Student: The target is a desulfoferrodoxin ferrous iron-binding domain-containing protein from Actinomycetota, possibly just one domain of it: MEVQTATDPAKLTETEEKHIPIIEIEGTEVVVKIGKKAHPMEEDHFIEWIELYQNSHLLSRKNLRPGRKPETLFHLRGEEGSLYAIAFCNKHGAWQSEEIF

The starting nanobody, numbered sequentially, is: EVQLVESGGGTVQPGGSLRLSCEVSGTTRNIYAKGWDRQAPGKQRELVATIGFGGRTKYADSVKGRFAISRDKDKNTVYLEMNNLKPEDTAVYYCDVAKKEPFSRRFHHSWGQGTQVTVSS

Predicted starting complex, target first:
Amino acid sequence: MEVQTATDPAKLTETEEKHIPIIEIEGTEVVVKIGKKAHPMEEDHFIEWIELYQNSHLLSRKNLRPGRKPETLFHLRGEEGSLYAIAFCNKHGAWQSEEIF
Amino acid sequence: EVQLVESGGGTVQPGGSLRLSCEVSGTTRNIYAKGWDRQAPGKQRELVATIGFGGRTKYADSVKGRFAISRDKDKNTVYLEMNNLKPEDTAVYYCDVAKKEPFSRRFHHSWGQGTQVTVSS
Repeated sequence: MEVQTATDPAKLTETEEKHIPIIEIEGTEVVVKIGKKAHPMEEDHFIEWIELYQNSHLLSRKNLRPGRKPETLFHLRGEEGSLYAIAFCNKHGAWQSEEIF
Repeated sequence: EVQLVESGGGTVQPGGSLRLSCEVSGTTRNIYAKGWDRQAPGKQRELVATIGFGGRTKYADSVKGRFAISRDKDKNTVYLEMNNLKPEDTAVYYCDVAKKEPFSRRFHHSWGQGTQVTVSS
């Protein structure tokens, strides 16, 4: 699956602002939001799922439904390694966050 | 605001060891890295070691192989193990917490009050 990333993290395009996952950290909890500007969550255009990866391993996938906020919470289990998230838009494909080391 | 409490400083002979601790409390959201800076008399503050949220460590060249940064994953505590201490390691050591908003290139640093480490022959 081809995964899209920001072309310039300092200067996101409008499409990137709506799709690139944003990771917020609080202790062992992580909230992933899609994206800097909230993505539509309509029946024909929404974020289908969000995955969180640590050390290049999938920790969890969360499925989303239309009508909900384009975000979800993950609980970490004390594992080590960099974090990133991938979100899938049913119209615009997969998008990856910046990596947190 | 974050609160930082350092401990573990003291006076040791060259070749000795110390372990510094920093307890981090308060507003801890979006802490991307924790670490240690030091400032010797008449010198600029310098970065000694960092540990990222994911566990990646970095060290100043002057301490590589002698110092080790670690953390308690269940607590907001970061440690600096200092081995084979030299007189040039004499400094005030500060706990350093770096927060970043997502996609910002600017980190916001908070520092503790510092703990003195003195290495004297």

Tutor: All the structures and binding effects here come from computation, not measurement.

Student: The first candidate is N30->L in the binder's CDR1. N30 hydrogen-bonds to the backbone of target I25 through both its backbone and its side chain. What happens?

Tutor: It ranks far below the starting design, which stays the parent, and no reliable pose emerges. Leucine's side chain cannot hydrogen-bond, so it probably loses a link to the target's strand.

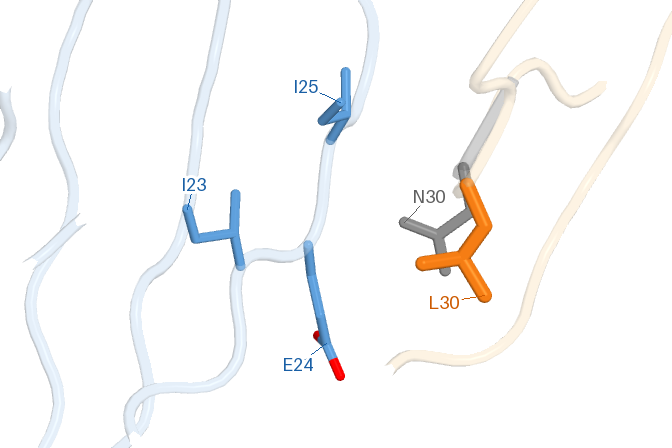
N30->L near target I23, E24 and I25, with the old side chain gray, the new one orange and the target's residues blue. These views use one predicted model apiece and draw its polar contacts as dashes; the text counts only contacts that most of the models share.

Student: What about G54->N in CDR2 with P102->I in CDR3? G54 makes backbone hydrogen bonds with target G81 and F101, and P102 rests on target I22.

Tutor: The pair scores far below the parent, with an uncertain placement. Losing glycine's flexibility or proline's rigidity could reshape a loop, but the two effects can't be separated.

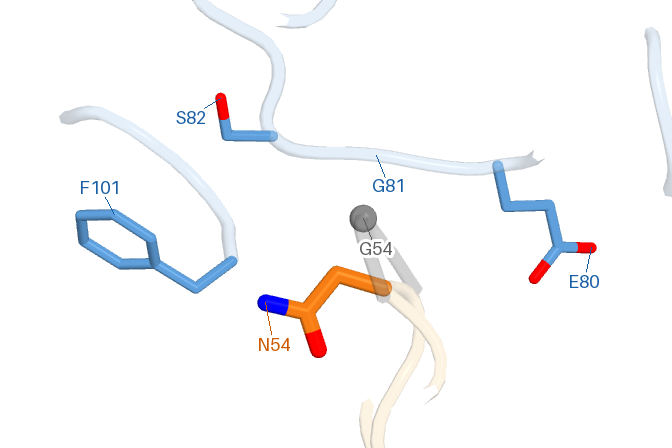
G54->N near target E80, G81 and F101.

Student: And G54->D alone, at that same backbone contact?

Tutor: The modelled interface deteriorates sharply, leaving no trustworthy pose. The loop may need glycine's small size or unusual backbone angles, and target E79 and E80 could also repel aspartate.

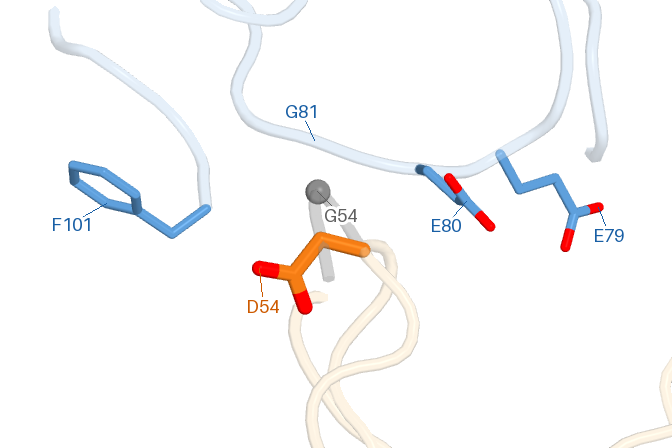
G54->D near target E79, E80, G81 and F101.

Student: Y32 in CDR1 lies against target I100. How does Y32->F fare?

Tutor: It ranks lower, and its pose is unreliable. Only the hydroxyl is removed, so that group seems useful, though the contacts don't show why.

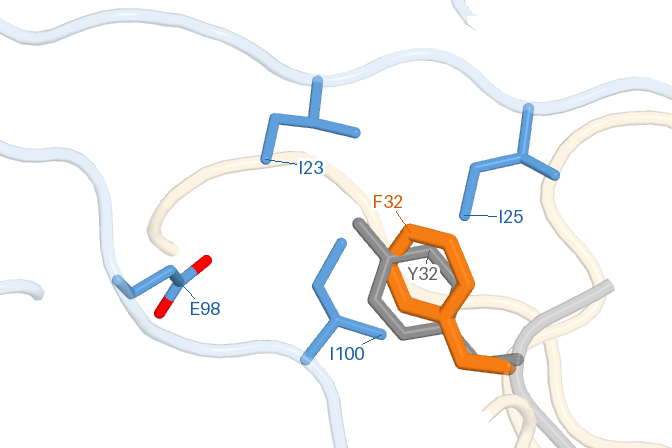
Y32->F near target I25, E98 and I100.

Student: R29, also in CDR1, forms a salt bridge with target E26. What does R29->P do?

Tutor: It is predicted to bind far more weakly, with no dependable pose. Proline removes the positive charge and restricts the backbone beside the binder's N30, and either could matter.

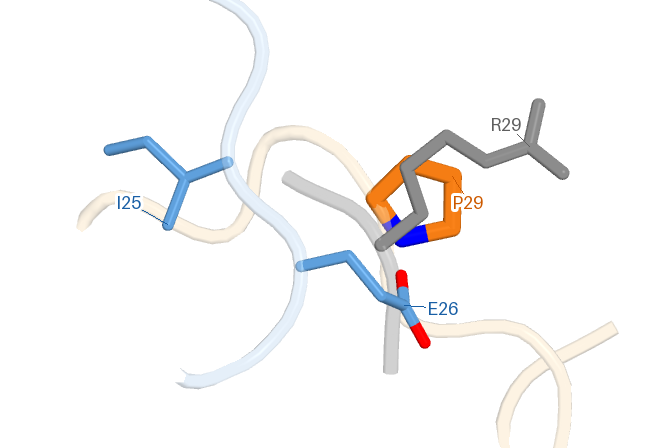
R29->P near target I25 and E26.

Student: Suppose that bridging arginine changes through R29->Y, together with I31->A. The binder's I31 only grazes target I25.

Tutor: This scores far below the parent and has no convincing placement. Both replacements at 29 remove the charge, a plausible shared cause, but shrinking I31 may contribute here.

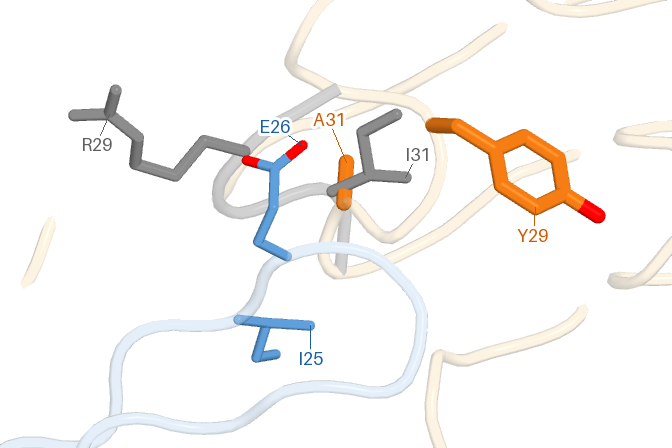
R29->Y and I31->A, laid onto the parent's pose near target I25 and E26.

Student: F53 in CDR2 sits among target I25, L76, L83 and I100. What about F53->Y?

Tutor: The modelled interface improves, and this becomes the parent. Y53 keeps those hydrophobic contacts and hydrogen-bonds to the backbone of target G27, while the binder's R56 gains a backbone hydrogen bond with target F101. The ring probably still fills the greasy patch while the hydroxyl finds a polar partner at its edge.

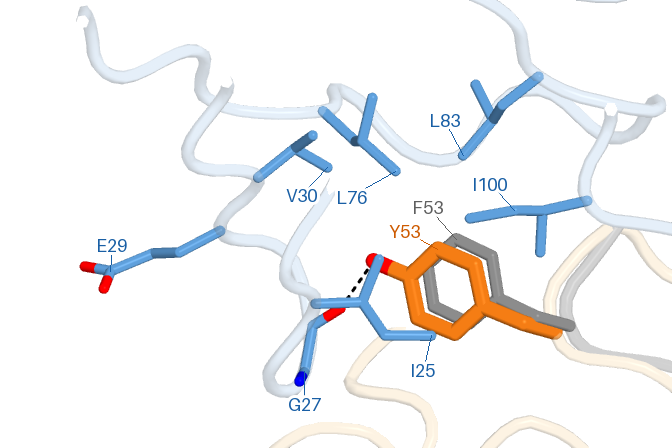
F53->Y among target I25, G27, L76, L83 and I100.

Student: Next is G54->I, replacing the glycine that pairs with the target's backbone at G81 and F101.

Tutor: It ranks far lower, without a credible pose. Polar, acidic and hydrophobic replacements have all fared badly here, which suggests that having a side chain at all is the difficulty.

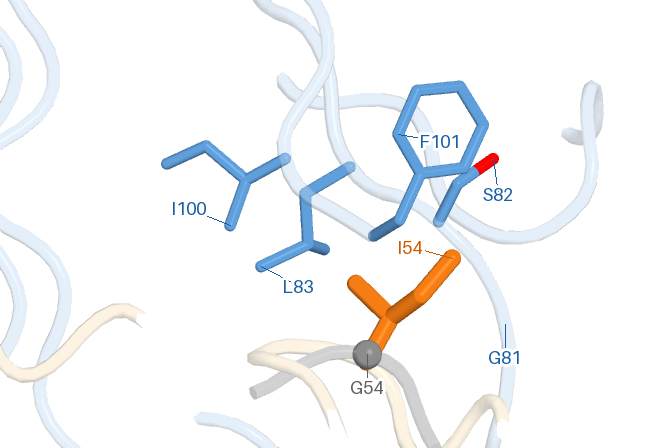
G54->I, laid onto the parent's pose near target G81, L83 and F101.

Student: How about Y32->T with K100->Y? The binder's Y32 now touches target I25 and I100, and its K100, in CDR3, forms a salt bridge with target E98.

Tutor: Predicted binding is much weaker, and the pose is uncertain. An aromatic contact and a charge pair are removed together, so either or both could be responsible.

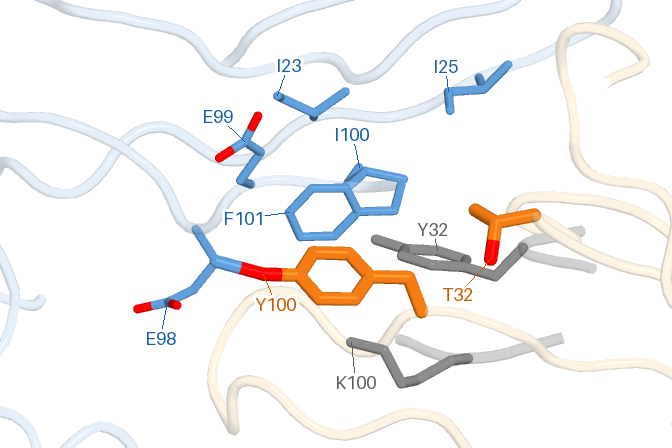
Y32->T and K100->Y near target I25, E98 and I100.

Student: Then Y53->F with G55->L in CDR2? Y53 covers the hydrophobic patch and bonds to target G27, while G55 just brushes target E80 and F101.

Tutor: The candidate scores far below the parent, with no reliable placement. It gives up the useful hydroxyl, but the starting design held a pose with F53, so leucine at 55 probably adds trouble of its own.

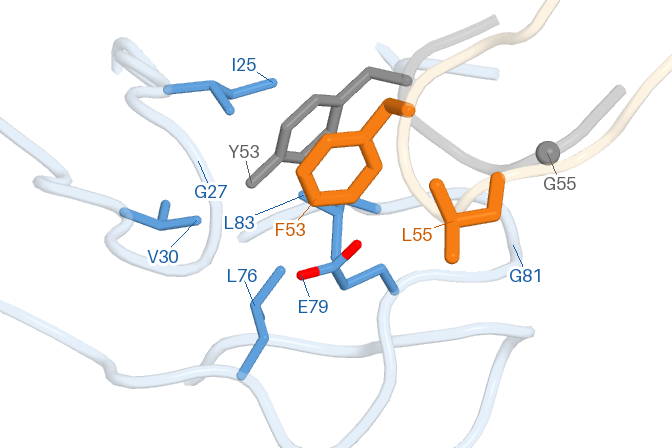
Y53->F and G55->L near target I25, G27, L76 and G81.

Student: What if that lightly touching glycine changes alone, with G55->N?

Tutor: The modelled interface deteriorates greatly, and no pose is trustworthy. Such faint contacts hardly explain it. Glycine may instead let CDR2 turn properly.

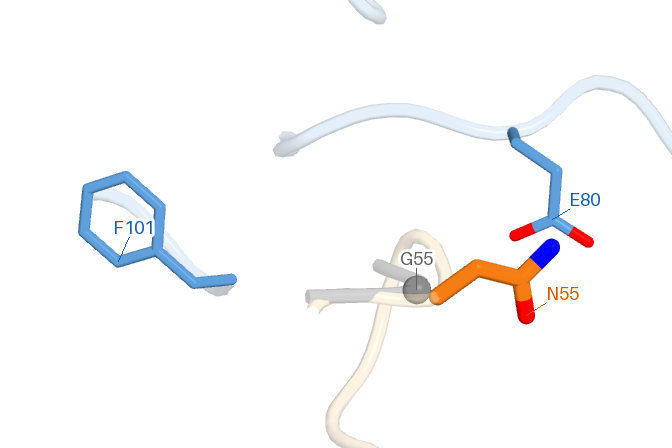
G55->N, laid onto the parent's pose near target E80 and F101.

Student: G52, in the same loop, makes only glancing contact with target F101. What does G52->L give?

Tutor: It is predicted to bind more tightly and becomes the parent. L52 packs against target F101, and the binder's framework K75 now touches target G27, although the binder's R56 loses its packing and hydrogen bond with F101. Leucine likely fills spare room beside the aromatic ring, outweighing that loss.

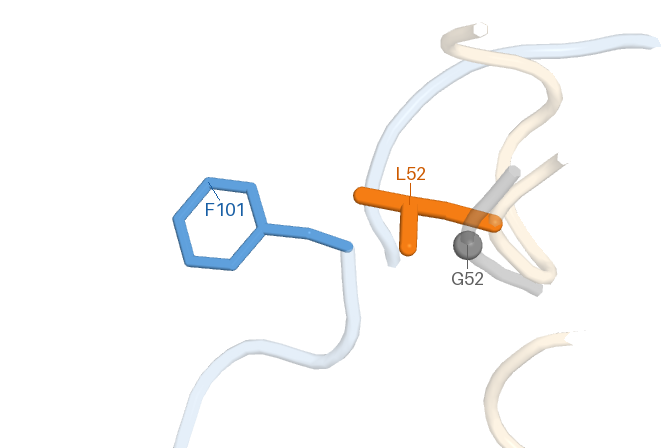
G52->L beside target F101.

Student: And G55->N on this parent, where G55 skims only target E80?

Tutor: It again ranks far lower and lacks a dependable pose. The same result on both parents supports the idea that the loop's shape relies on this glycine.

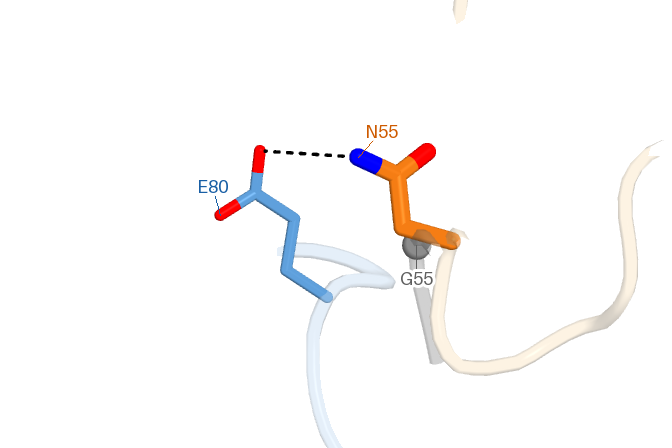
G55->N near target E80.

Student: Consider F103->Y with F107->Y in CDR3. F103 nestles against target P9, L12, I20, I22 and E98, and its backbone hydrogen-bonds to E98. F107 has no steady target contact.

Tutor: The pair scores above the parent and takes its place. Y103 keeps those contacts except L12 and adds hydrogen bonds to the backbone of target P21 and E98, while Y107 still makes no lasting contact. The new bonds are the likelier explanation, but neither replacement is tested alone.

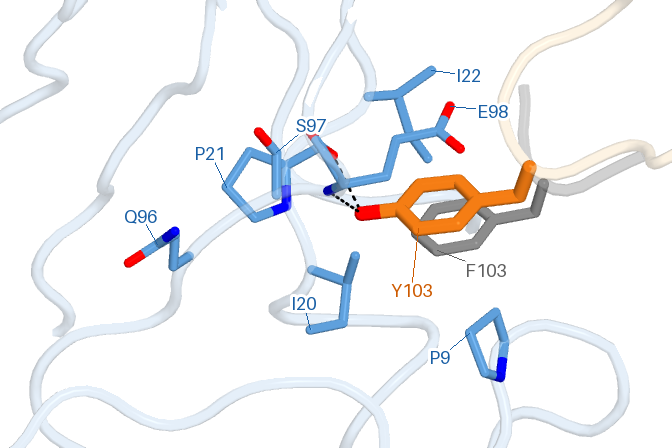
F103->Y near target P9, I20, P21, I22 and E98.

Student: What about P102->N, replacing the proline that rests on target I22?

Tutor: It ranks lower. Yet N102 touches target I22 and I23 and hydrogen-bonds to the I23 backbone, and the binder's G54 regains its backbone bond with target F101. These contacts don't explain the drop. Proline may stiffen CDR3 in a helpful shape, which would also fit the earlier candidate with isoleucine here.

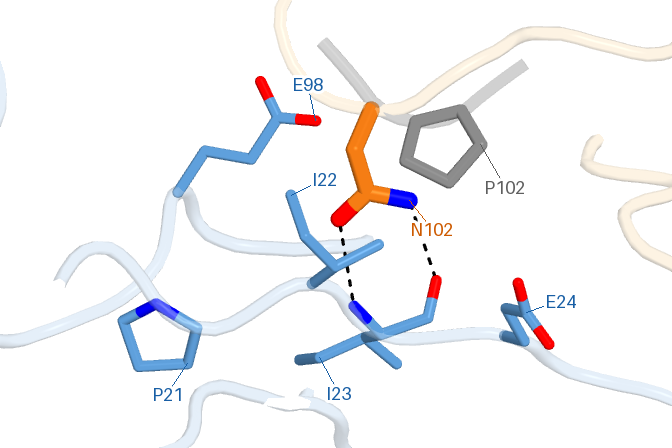
P102->N near target I22, I23 and E24.

Student: How does T28->S with Y53->L fare? T28 in CDR1 hydrogen-bonds to target E26. Y53 contacts target I25, G27, L76 and L83 and bonds to the G27 backbone.

Tutor: It is expected to bind much more weakly, with no convincing pose. Serine keeps a hydroxyl, whereas leucine loses both ring and hydroxyl. That makes position 53 the stronger suspect, though it isn't isolated.

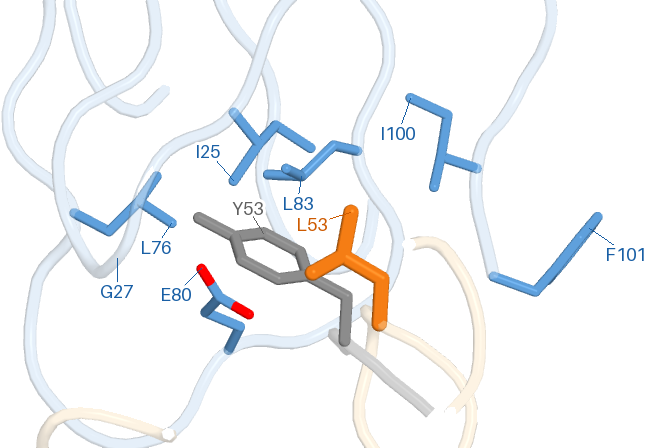
Y53->L near target I25, G27, L76 and L83.

Student: And N30->E with Y103->H? N30 bonds to the backbone of target I25, while Y103 lies against target P9, I20, I22 and E98 and bonds to the P21 and E98 backbone.

Tutor: The modelled interface deteriorates severely, and the placement is uncertain. Glutamate, like leucine earlier, lacks asparagine's side-chain hydrogen-bond donor, and it brings negative charge near target E24 and E26. Histidine is shorter than tyrosine and may not reach the same partners. Either could account for the loss.

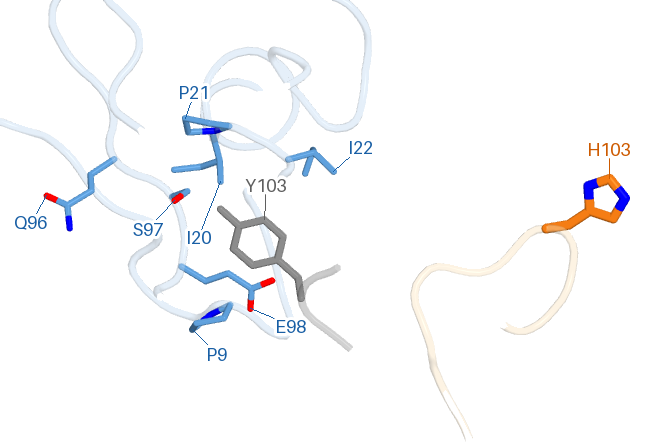
Y103->H, laid onto the parent's pose near target I20, P21, I22 and E98.

Student: Which design is best overall?

Tutor: The one carrying F53->Y, G52->L, F103->Y and F107->Y. It ranks far above the start and has a confidently predicted interface. Its sequence is: EVQLVESGGGTVQPGGSLRLSCEVSGTTRNIYAKGWDRQAPGKQRELVATILYGGRTKYADSVKGRFAISRDKDKNTVYLEMNNLKPEDTAVYYCDVAKKEPYSRRYHHSWGQGTQVTVSS

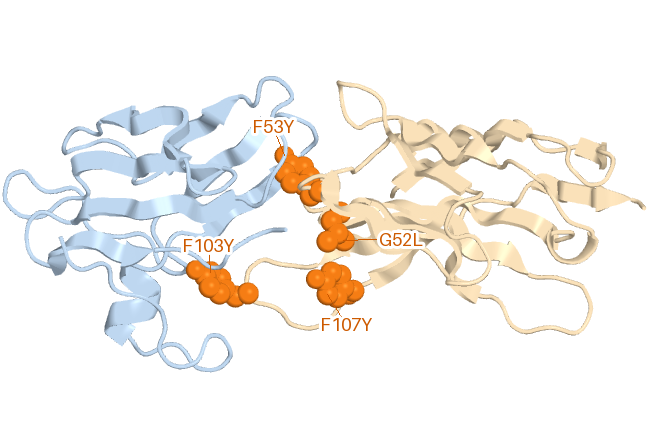
The whole final complex, with the target pale blue, the binder pale orange and the side chains that differ from the start as orange spheres.

Student: So what does this target want from a binder?

Tutor: The predictions favor aromatic rings on its hydrophobic patches, with hydroxyls that reach nearby backbone. The binder's Y53 does this at target I25, L76, L83 and G27, and its Y103 at target I20, I22, P21 and E98. They also favor tyrosine at 32 against target I25 and I100, and leucine at 52 against target F101.

Around these, the binder's N30 bonds to the backbone of target I25, and its T28 to target E26. Positive side chains meet the target's glutamates: R29 now pairs with E24 rather than E26, framework R71 with E80, and K100 with E98.

The predictions disfavor replacing the binder's G54, G55 or P102, which probably shape its loops, and removing the amide at 30, the arginine at 29 or the hydroxyl at 32. Extra contacts seem to help when the loops can keep their shape.